# Fitting a minibinder to PqqD

How does a helix cover a hydrophobic patch while also satisfying the polar groups around it? This site on coenzyme PQQ synthesis protein D (PqqD), from an unclassified Thermococcus, mixes leucines and phenylalanines with charged side chains, a stretch of strand and a polar loop.

The target sequence is: MEWIYSKKPKVVEGIIAIEEEGKMKLFNPTTGKKHVLNTTGKYIFQLCDGEKTVEDIWKLVVRDFNCSNIKKVKEDVCRFLYLLAKRGYIEFKE

The starting binder, 94 residues long, is: NEEEEEEEEELEEEFIETISELFERFKMGDEYKKMIELIKNGKKRAAISLLRSAMEEFKKRALQSDDDDLEFNLFQLNIFYNIFIAKILEEEGQ

Folding the sequences together gives this model.
């Protein structure tokens, strides 16, 4: 039922990530696309190491930031990972 | 402590400025004025509820617009809200 939470997001090889003042600039040289990640987006992106599951990631966000609206944070983290994958910055591994 | 409170105030101010542009872009100026009035009258719970509803409306309209960058930026902003801004508002009052 929660099969997506067992997947392991991993940054696509070749993505250029440059840290700048608590944010992160992403560039995909294959697509030419650029995006800026805010503080929370950067934190989540840096957890996409191919070893942590989606479940590990949203639980880390809740724990490290002491979130009170866990259900919304869980849903939003999962959606954000999907959007990163849709834009070619990460892929979901088994 | 005072350093953490100053950082939280700066984040709160930056967030408010950012969302005022969204209220204007989506022609929800009346909702913005109502939110500000609720805050001035010490009705923080009502202001938070209005803001949550507005954030959901922003996401809904972004999905209907076919603007992938708007959707991506709004989800990052919503995660930032759920992690930092909602926590700050809960700590300052209920």
């Amino acid at each position: 039922m929660e099969w997506i939470y067992s997947k392991k997001p991993k940054v696509v090889e070749g993505i250029i990530a440059i840290e700048e003042e608590g944010k992160m600039k992403l560039f995909n040289p294959t697509t030419g696309k650029k995006h800026v990640l805010n503080t929370t987006g950067k934190y989540i992106f840096q957890l996409c190491d191919g070893e942590k599951t989606v479940e590990d990631i949203w639980k880390l966000v809740v724990r490290d930031f002491n979130c009170s609206n866990i259900k919304k944070v869980k849903e939003d983290v999962c959606r954000f990972l999907y959007l990163l994958a849709k834009r070619g910055y990460i892929e979901f591994k088994e | 402590n005072e350093e953490e409170e100053e950082e939280e105030e700066e984040l709160e101010e930056e967030f408010i400025e950012t969302i005022s542009e969204l209220f204007e872009r989506f022609k929800m100026g009346d909702e913005y004025k109502k939110m500000i009035e609720l805050i001035k009258n010490g009705k923080k719970r009502a202001a938070i509820s209005l803001l949550r509803s507005a954030m959901e409306e922003f996401k809904k309209r972004a999905l209907q617009s076919d603007d992938d960058d708007l959707e991506f930026n709004l989800f990052q902003l919503n995660i930032f809200y759920n992690i930092f801004i909602a926590k700050i508002l809960e700590e300052e009052g209920q």

All structures and outcomes here are computed predictions, and none comes from an experiment.

The starting binder meets the target mainly through helix 4, with salt bridges from helix 3. Each step makes one or two substitutions in the incumbent, the best binder design so far, and is judged against it.

## Helix 4 and the target's helical face

Binder Ile83, on helix 4, lies against target Thr40, Val61, Phe65 and Cys67. What follows from Ile83 to Ser?

The variant is a poorer predicted binder, and the starting design stays. It cannot be placed reliably on the target, so its contacts are unknown. A small polar serine probably gives up hydrophobic contact that this particular design relies on.

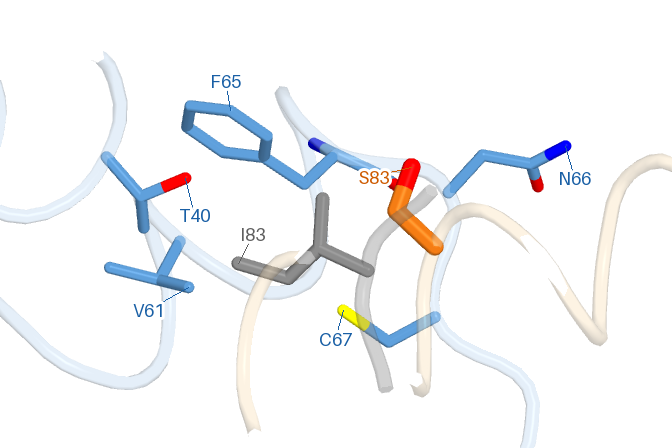
Ile83 to Ser, with the old side chain in gray, the new one in orange, and target Thr40, Val61, Phe65, Asn66 and Cys67 in blue. Here and below, any dashes link polar atoms that lie close in one sampled model; some don't hold up in repeat predictions, and the text doesn't count them.

Next door, binder Phe84 rests on target Thr40 and Phe65. How does Phe84 to Met fare?

Predicted binding is about the same, and the incumbent is kept. Methionine finds no lasting partner. Binder Ile79 trades target Phe80 for Val77, and binder Asn82 reaches target Val73, while hydrogen bonds to target Asn38 and Asp76 disappear. These gains and losses may cancel.

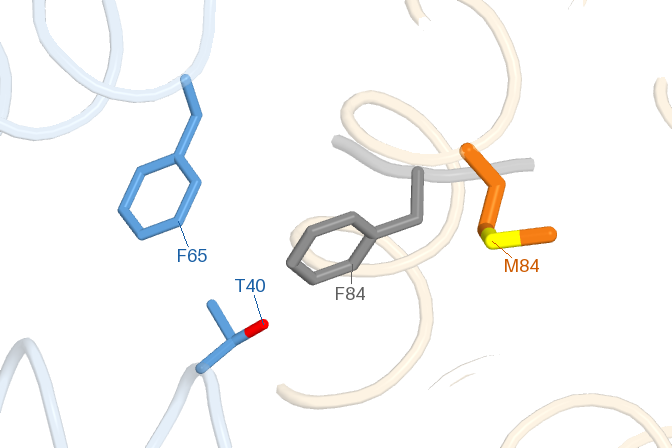
Phe84 to Met, beside target Thr40 and Phe65.

Binder Asn78 hydrogen-bonds to target Asp76, and binder Glu90, farther along helix 4, grazes target Ser68. What do Asn78 to His and Glu90 to Tyr do together?

The modelled interface deteriorates, and both are dropped. No dependable arrangement of the complex emerges. Histidine may be unable to reproduce the amide's bond to the aspartate, but the tyrosine could also be responsible.

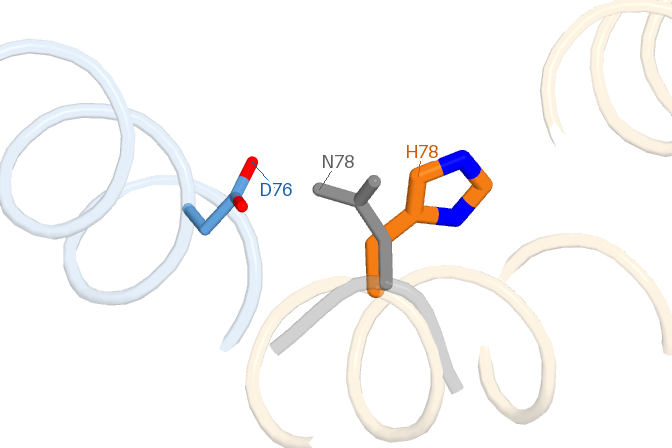
Asn78 to His, beside target Asp76.

Binder Phe75, on helix 4, leans on target Arg79 and Leu83. What happens with Phe75 to Thr?

The modelled interface improves, and Thr75 joins the incumbent. Threonine contacts target Asp76, Arg79 and Phe80. Binder Ile79 gains target Val77, although binder Asn82 loses its hydrogen bond to target Asp76. The compact, branched side chain may let the two helices sit together more comfortably than the ring allows.

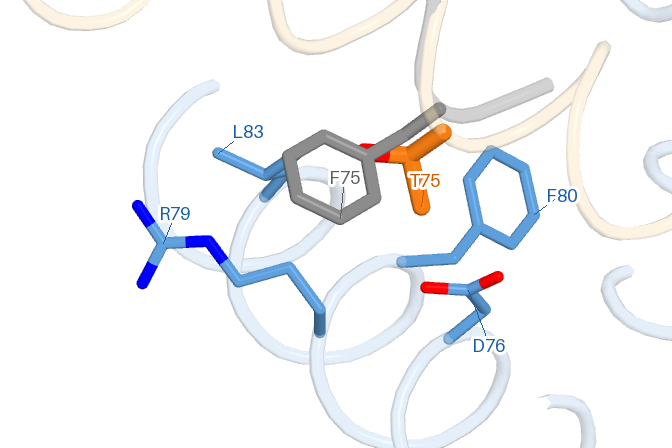
Phe75 to Thr, with target Asp76, Arg79, Phe80 and Leu83.

## Around the target's strand and Asn38

Binder Gln76 hydrogen-bonds to the backbone of target Val36 and Asn38 and touches target Leu37 and Phe80. Binder Thr75 has the contacts just described. What comes of Thr75 to Leu with Gln76 to Leu?

This is a far poorer predicted binder, and neither substitution is kept. Its position on the target is uncertain. Leucine's side chain cannot hydrogen-bond, which makes the loss of the glutamine a plausible cause, though added bulk at position 75 may contribute.

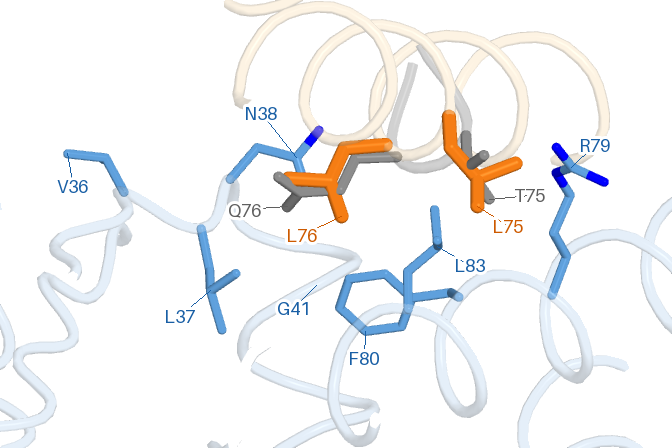
Gln76 to Leu and Thr75 to Leu, with target Val36, Leu37, Asn38, Arg79, Phe80 and Leu83.

The binder's own Phe80, on helix 4, sits against target Thr39 and Thr40. What is the effect of Phe80 to Leu?

The result is a better predicted binder and becomes the incumbent. Leucine touches target Asn38 and Thr40, and helix 1 gains contacts: binder Leu11 meets target Phe65, and binder Glu14 hydrogen-bonds to target Thr39. Meanwhile, binder Ile79 loses target Ile44 and Phe80, and binder Ile83 loses target Val61. Removing the ring seems to make room for helix 1 to approach.

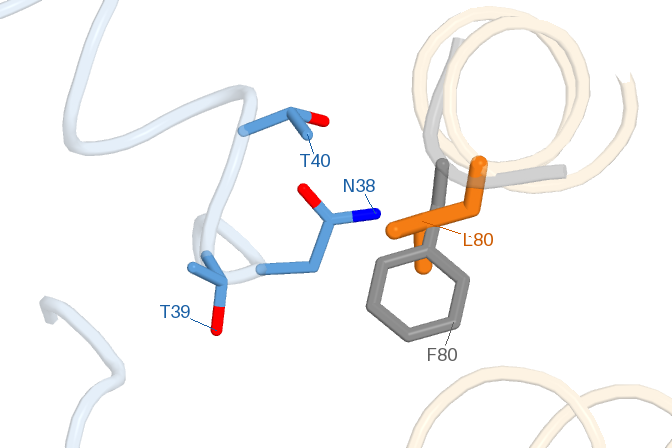
Binder Phe80 to Leu, with target Asn38, Thr39 and Thr40.

Binder Glu14 now bonds to both the backbone and side chain of target Thr39, and lies against target Lys23 and Asn38. How does Glu14 to Asp compare?

The modelled interface deteriorates, so glutamate stays. Aspartate only brushes target Thr39. It carries the same charge but is one methylene shorter, which suggests that these hydrogen bonds depend on reach.

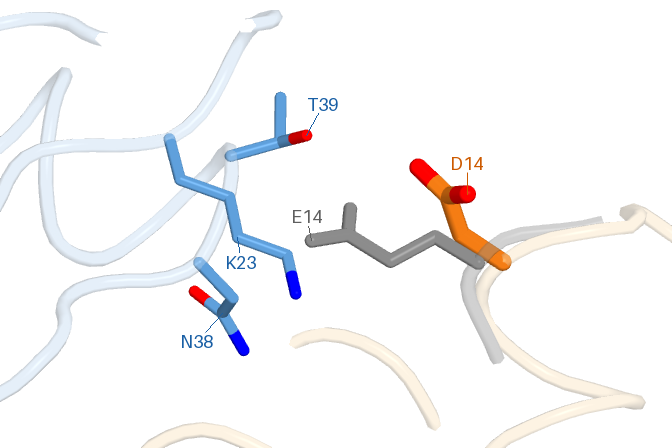
Glu14 to Asp, with target Lys23, Asn38 and Thr39.

Binder Leu77, on helix 4, makes only glancing contact with target Asn38. What does Leu77 to Glu bring?

It gives a poorer predicted binder and is discarded. Glutamate makes the same faint contact, so the contacts do not explain the result.

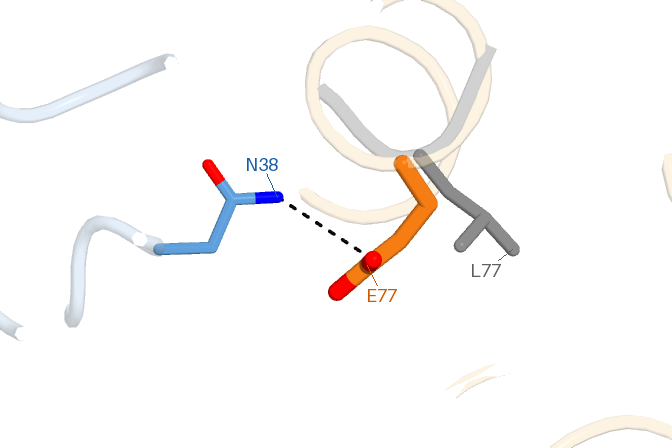
Leu77 to Glu, near target Asn38.

Binder Gln76 still bonds to the backbone of target Val36 and Asn38, alongside target Leu37 and Phe80. What about Gln76 to Tyr?

The modelled interface deteriorates sharply, and glutamine is retained. The variant has no trustworthy placement. Glutamine's slim amide can both donate and accept hydrogen bonds, and a bulky phenol probably cannot match that geometry. The earlier leucine pair fits this reading, but here position 76 is tested alone.

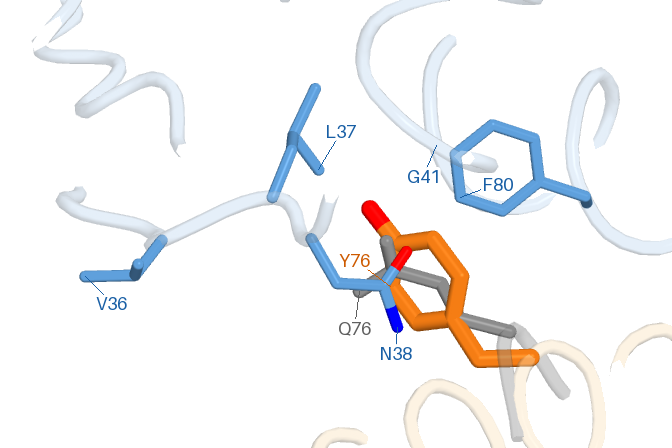
Gln76 to Tyr, with target Val36, Leu37, Asn38, Gly41 and Phe80.

## Along helix 4 and its neighbor, helix 3

Binder Phe72 nestles among target His35, Leu37, Phe80, Leu83, Leu84 and Arg87, while binder Ile83 now touches target Phe65 and Cys67. What results from Phe72 to Ile with Ile83 to Ser?

The pair makes a better predicted binder, and both enter the incumbent. Ile72 keeps the ring's partners except target Leu37, and Ser83 touches target Phe65. Binder Asp68 gains a salt bridge to target Lys86 but loses its backbone hydrogen bond to target Arg87, and binder Asp69 loses its hydrogen bond to target His35.

Neither substitution can be credited alone. Ile83 to Ser is unfavorable in the starting design, but by now that isoleucine has fewer partners and helix 1 also reaches target Phe65, so removing it may cost less. Alternatively, Ile72 may outweigh the cost.

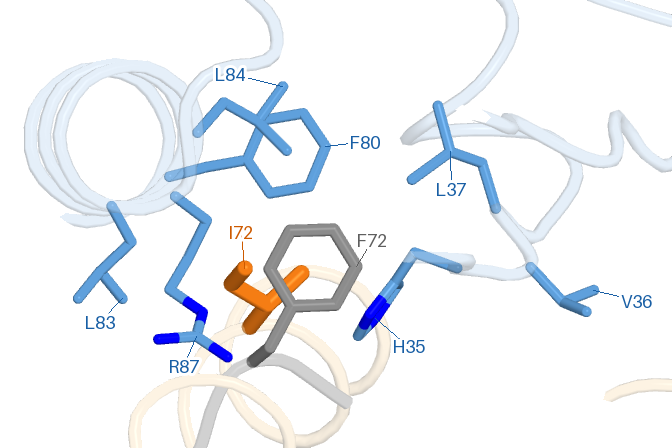
Phe72 to Ile, with target His35, Leu37, Phe80, Leu83, Leu84 and Arg87.

Binder Leu89, late in helix 4, has no persistent contact with the target. Where does Leu89 to Glu lead?

The modelled interface deteriorates, and leucine stays. Glutamate skims target Ser68, binder Ala86 meets that same residue, and binder Ser83 bonds to the backbone of target Phe65. These gains do not account for the decline; the leucine may instead support the binder's own fold.

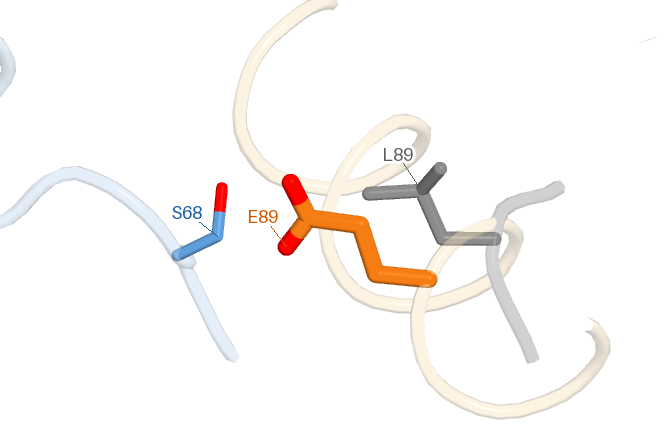
Leu89 to Glu, near target Ser68.

Binder Ala62, on helix 3, also lacks a regular target partner. What does Ala62 to Leu do?

The design is a poorer predicted binder and is set aside. Leucine likewise stays clear of the target, yet contacts shift elsewhere. Helix 4 gains some with target Phe65 and Ser68, while binder Glu14, Ile72 and Thr75 lose target Lys23, Arg87 and Asp76, respectively. Extra bulk within the binder may displace its helices.

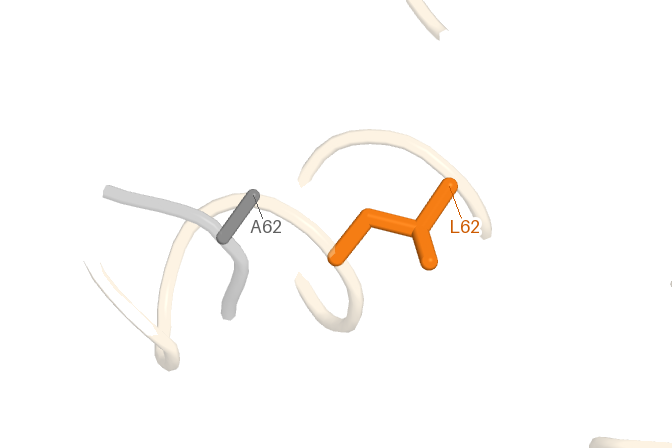
Ala62 to Leu, with no target residue close enough to be drawn.

## The flanks of the site

Binder Leu80 currently rests against target Thr40. How does the design respond to Leu80 to Tyr?

Its modelled interface deteriorates, leaving the incumbent in place. Tyrosine still touches target Thr40, and binder Phe84 gains target Phe65. However, binder Leu11 loses target Thr39, and binder Glu14 loses both target Asn38 and its bond to the target Thr39 backbone. Leucine is thus favored over both aromatic residues tried, probably because a ring obstructs helix 1.

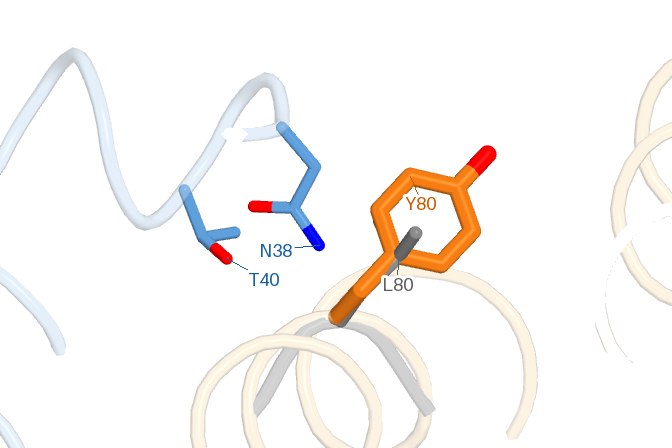
Leu80 to Tyr, with target Asn38 and Thr40.

Binder Asn73, on helix 4, hydrogen-bonds to target His35. What follows from Asn73 to Arg?

Arginine yields a poorer predicted binder and is not kept. It hardly reaches target His35, which binder Asp69 also leaves. Binder Gln76 and Asn78 lose their bonds to target Val36 and Asp76, respectively, though new contacts form with target Gly41 and Lys72. The long side chain appears to unsettle a polar network that suits the short amide.

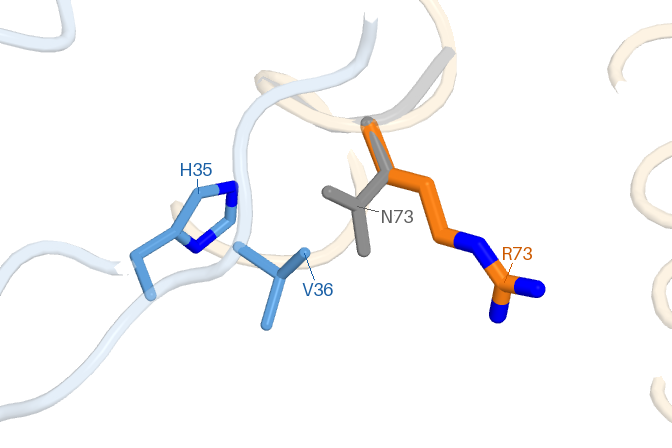
Asn73 to Arg, with target His35 and Val36.

Binder Asn82, on helix 4, touches target Val73 and makes backbone hydrogen bonds with target Ser68. How does Asn82 to Gln turn out?

The modelled interface deteriorates, so asparagine remains. Glutamine lies against target Cys67 and Val73, and binder Ser83 bonds to the backbone of target Phe65, but the bonds to target Ser68 are gone. The extra methylene may change how the helix sits against this loop.

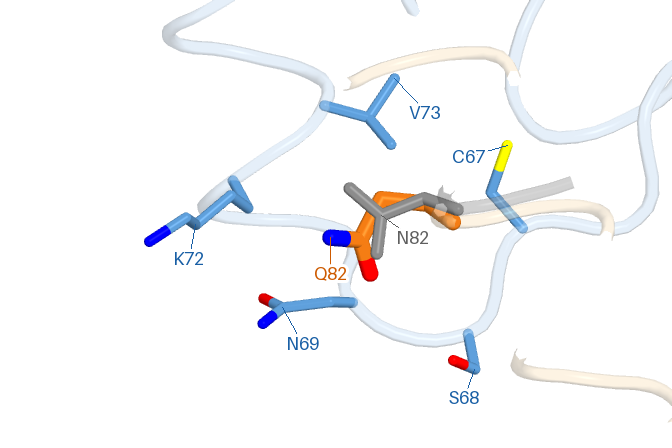
Asn82 to Gln, with target Cys67, Ser68, Asn69, Lys72 and Val73.

Binder Asp68, early in helix 4, touches target Leu83, Lys86 and Arg87 and forms a salt bridge with the lysine. What is the effect of Asp68 to Glu?

The modelled interface improves, and Glu68 is carried forward. It gives up target Leu83 but forms salt bridges with both target Lys86 and Arg87. The longer side chain probably brings the carboxylate within reach of both positive charges.

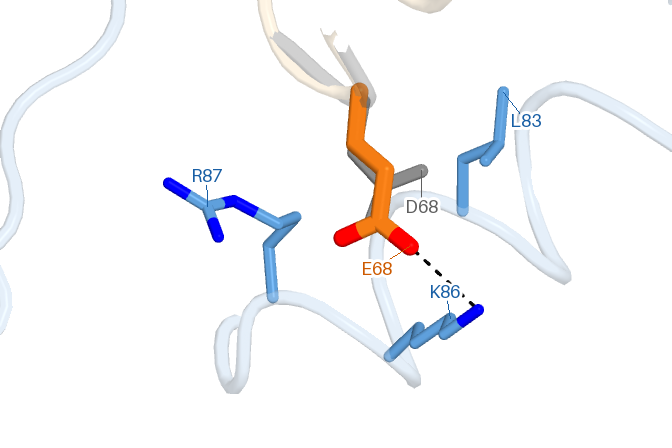
Asp68 to Glu, with target Leu83, Lys86 and Arg87.

Binder Lys59, on helix 3, sits near the similarly charged target Lys72, and binder Asn73 still bonds to target His35. What do Lys59 to Arg and Asn73 to Ile produce?

Together they make a poorer predicted binder, and the incumbent stands. Arg59 has no stable target contact, and Ile73 touches target His35 without a hydrogen bond. Binder Gln76 swaps its bond to target Val36 for one to Gly41, and binder Asn82 gains target Asn69. Binder Asp69 and Ile72 lose target His35 and Arg87, respectively. Several losses echo Asn73 to Arg, which points toward position 73, although Arg59 is never tested alone.

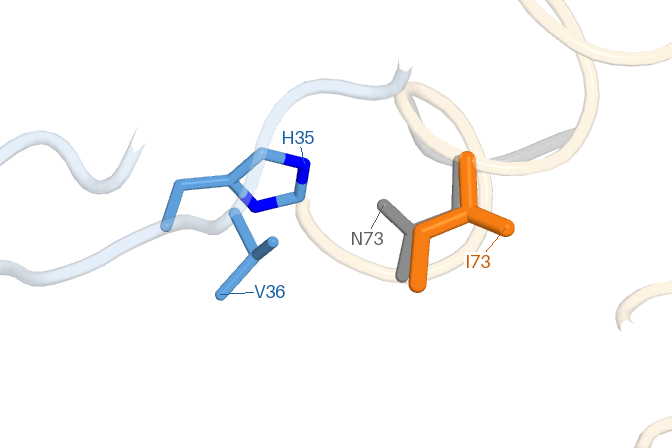
Asn73 to Ile, with target His35 and Val36.

## The whole interface

The best design overall carries Asp68 to Glu, Phe72 to Ile, Phe75 to Thr, Phe80 to Leu and Ile83 to Ser. It is a far better predicted binder than the start, and its interface is modelled with confidence.

Its sequence is: NEEEEEEEEELEEEFIETISELFERFKMGDEYKKMIELIKNGKKRAAISLLRSAMEEFKKRALQSDDEDLEINLTQLNILYNSFIAKILEEEGQ

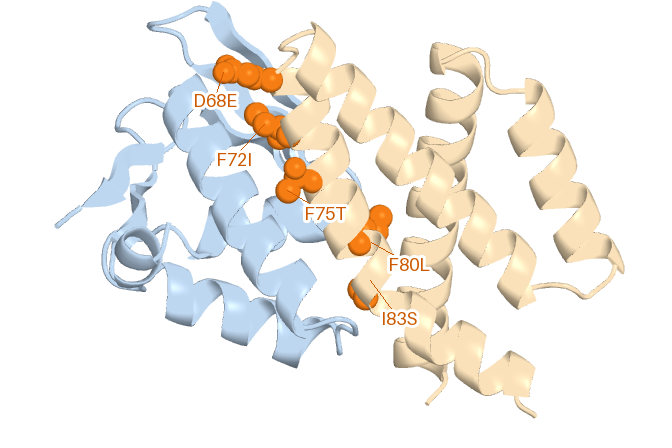
The whole final complex, with the target in pale blue, the binder in pale orange and the side chains that differ from the start as orange spheres.

The predictions favor compact side chains along binder helix 4. Ile72, Thr75 and Ile79 cover the target helix bearing Asp76, Phe80 and Leu84. Leucine at binder position 80 appears to leave room for helix 1, where Leu11 supplies hydrophobic contact. Serine at binder position 83 is accepted only in the later design, alongside Ile72.

Around this core, the predictions favor polar groups of particular lengths. Binder Gln76 bonds to the backbone of target Val36 and Asn38, while binder Asn73, Asn78 and Asn82 meet target His35, Asp76 and Ser68, respectively. Glutamate is preferred to aspartate at binder position 14, facing target Thr39, and at position 68, facing target Lys86 and Arg87.

Above all, the predictions argue against replacing binder Gln76. They also disfavor aromatic rings at binder position 80, leucine in place of Ala62, and glutamate in place of Leu77 or Leu89, even though those last three binder positions have little or no contact with the target.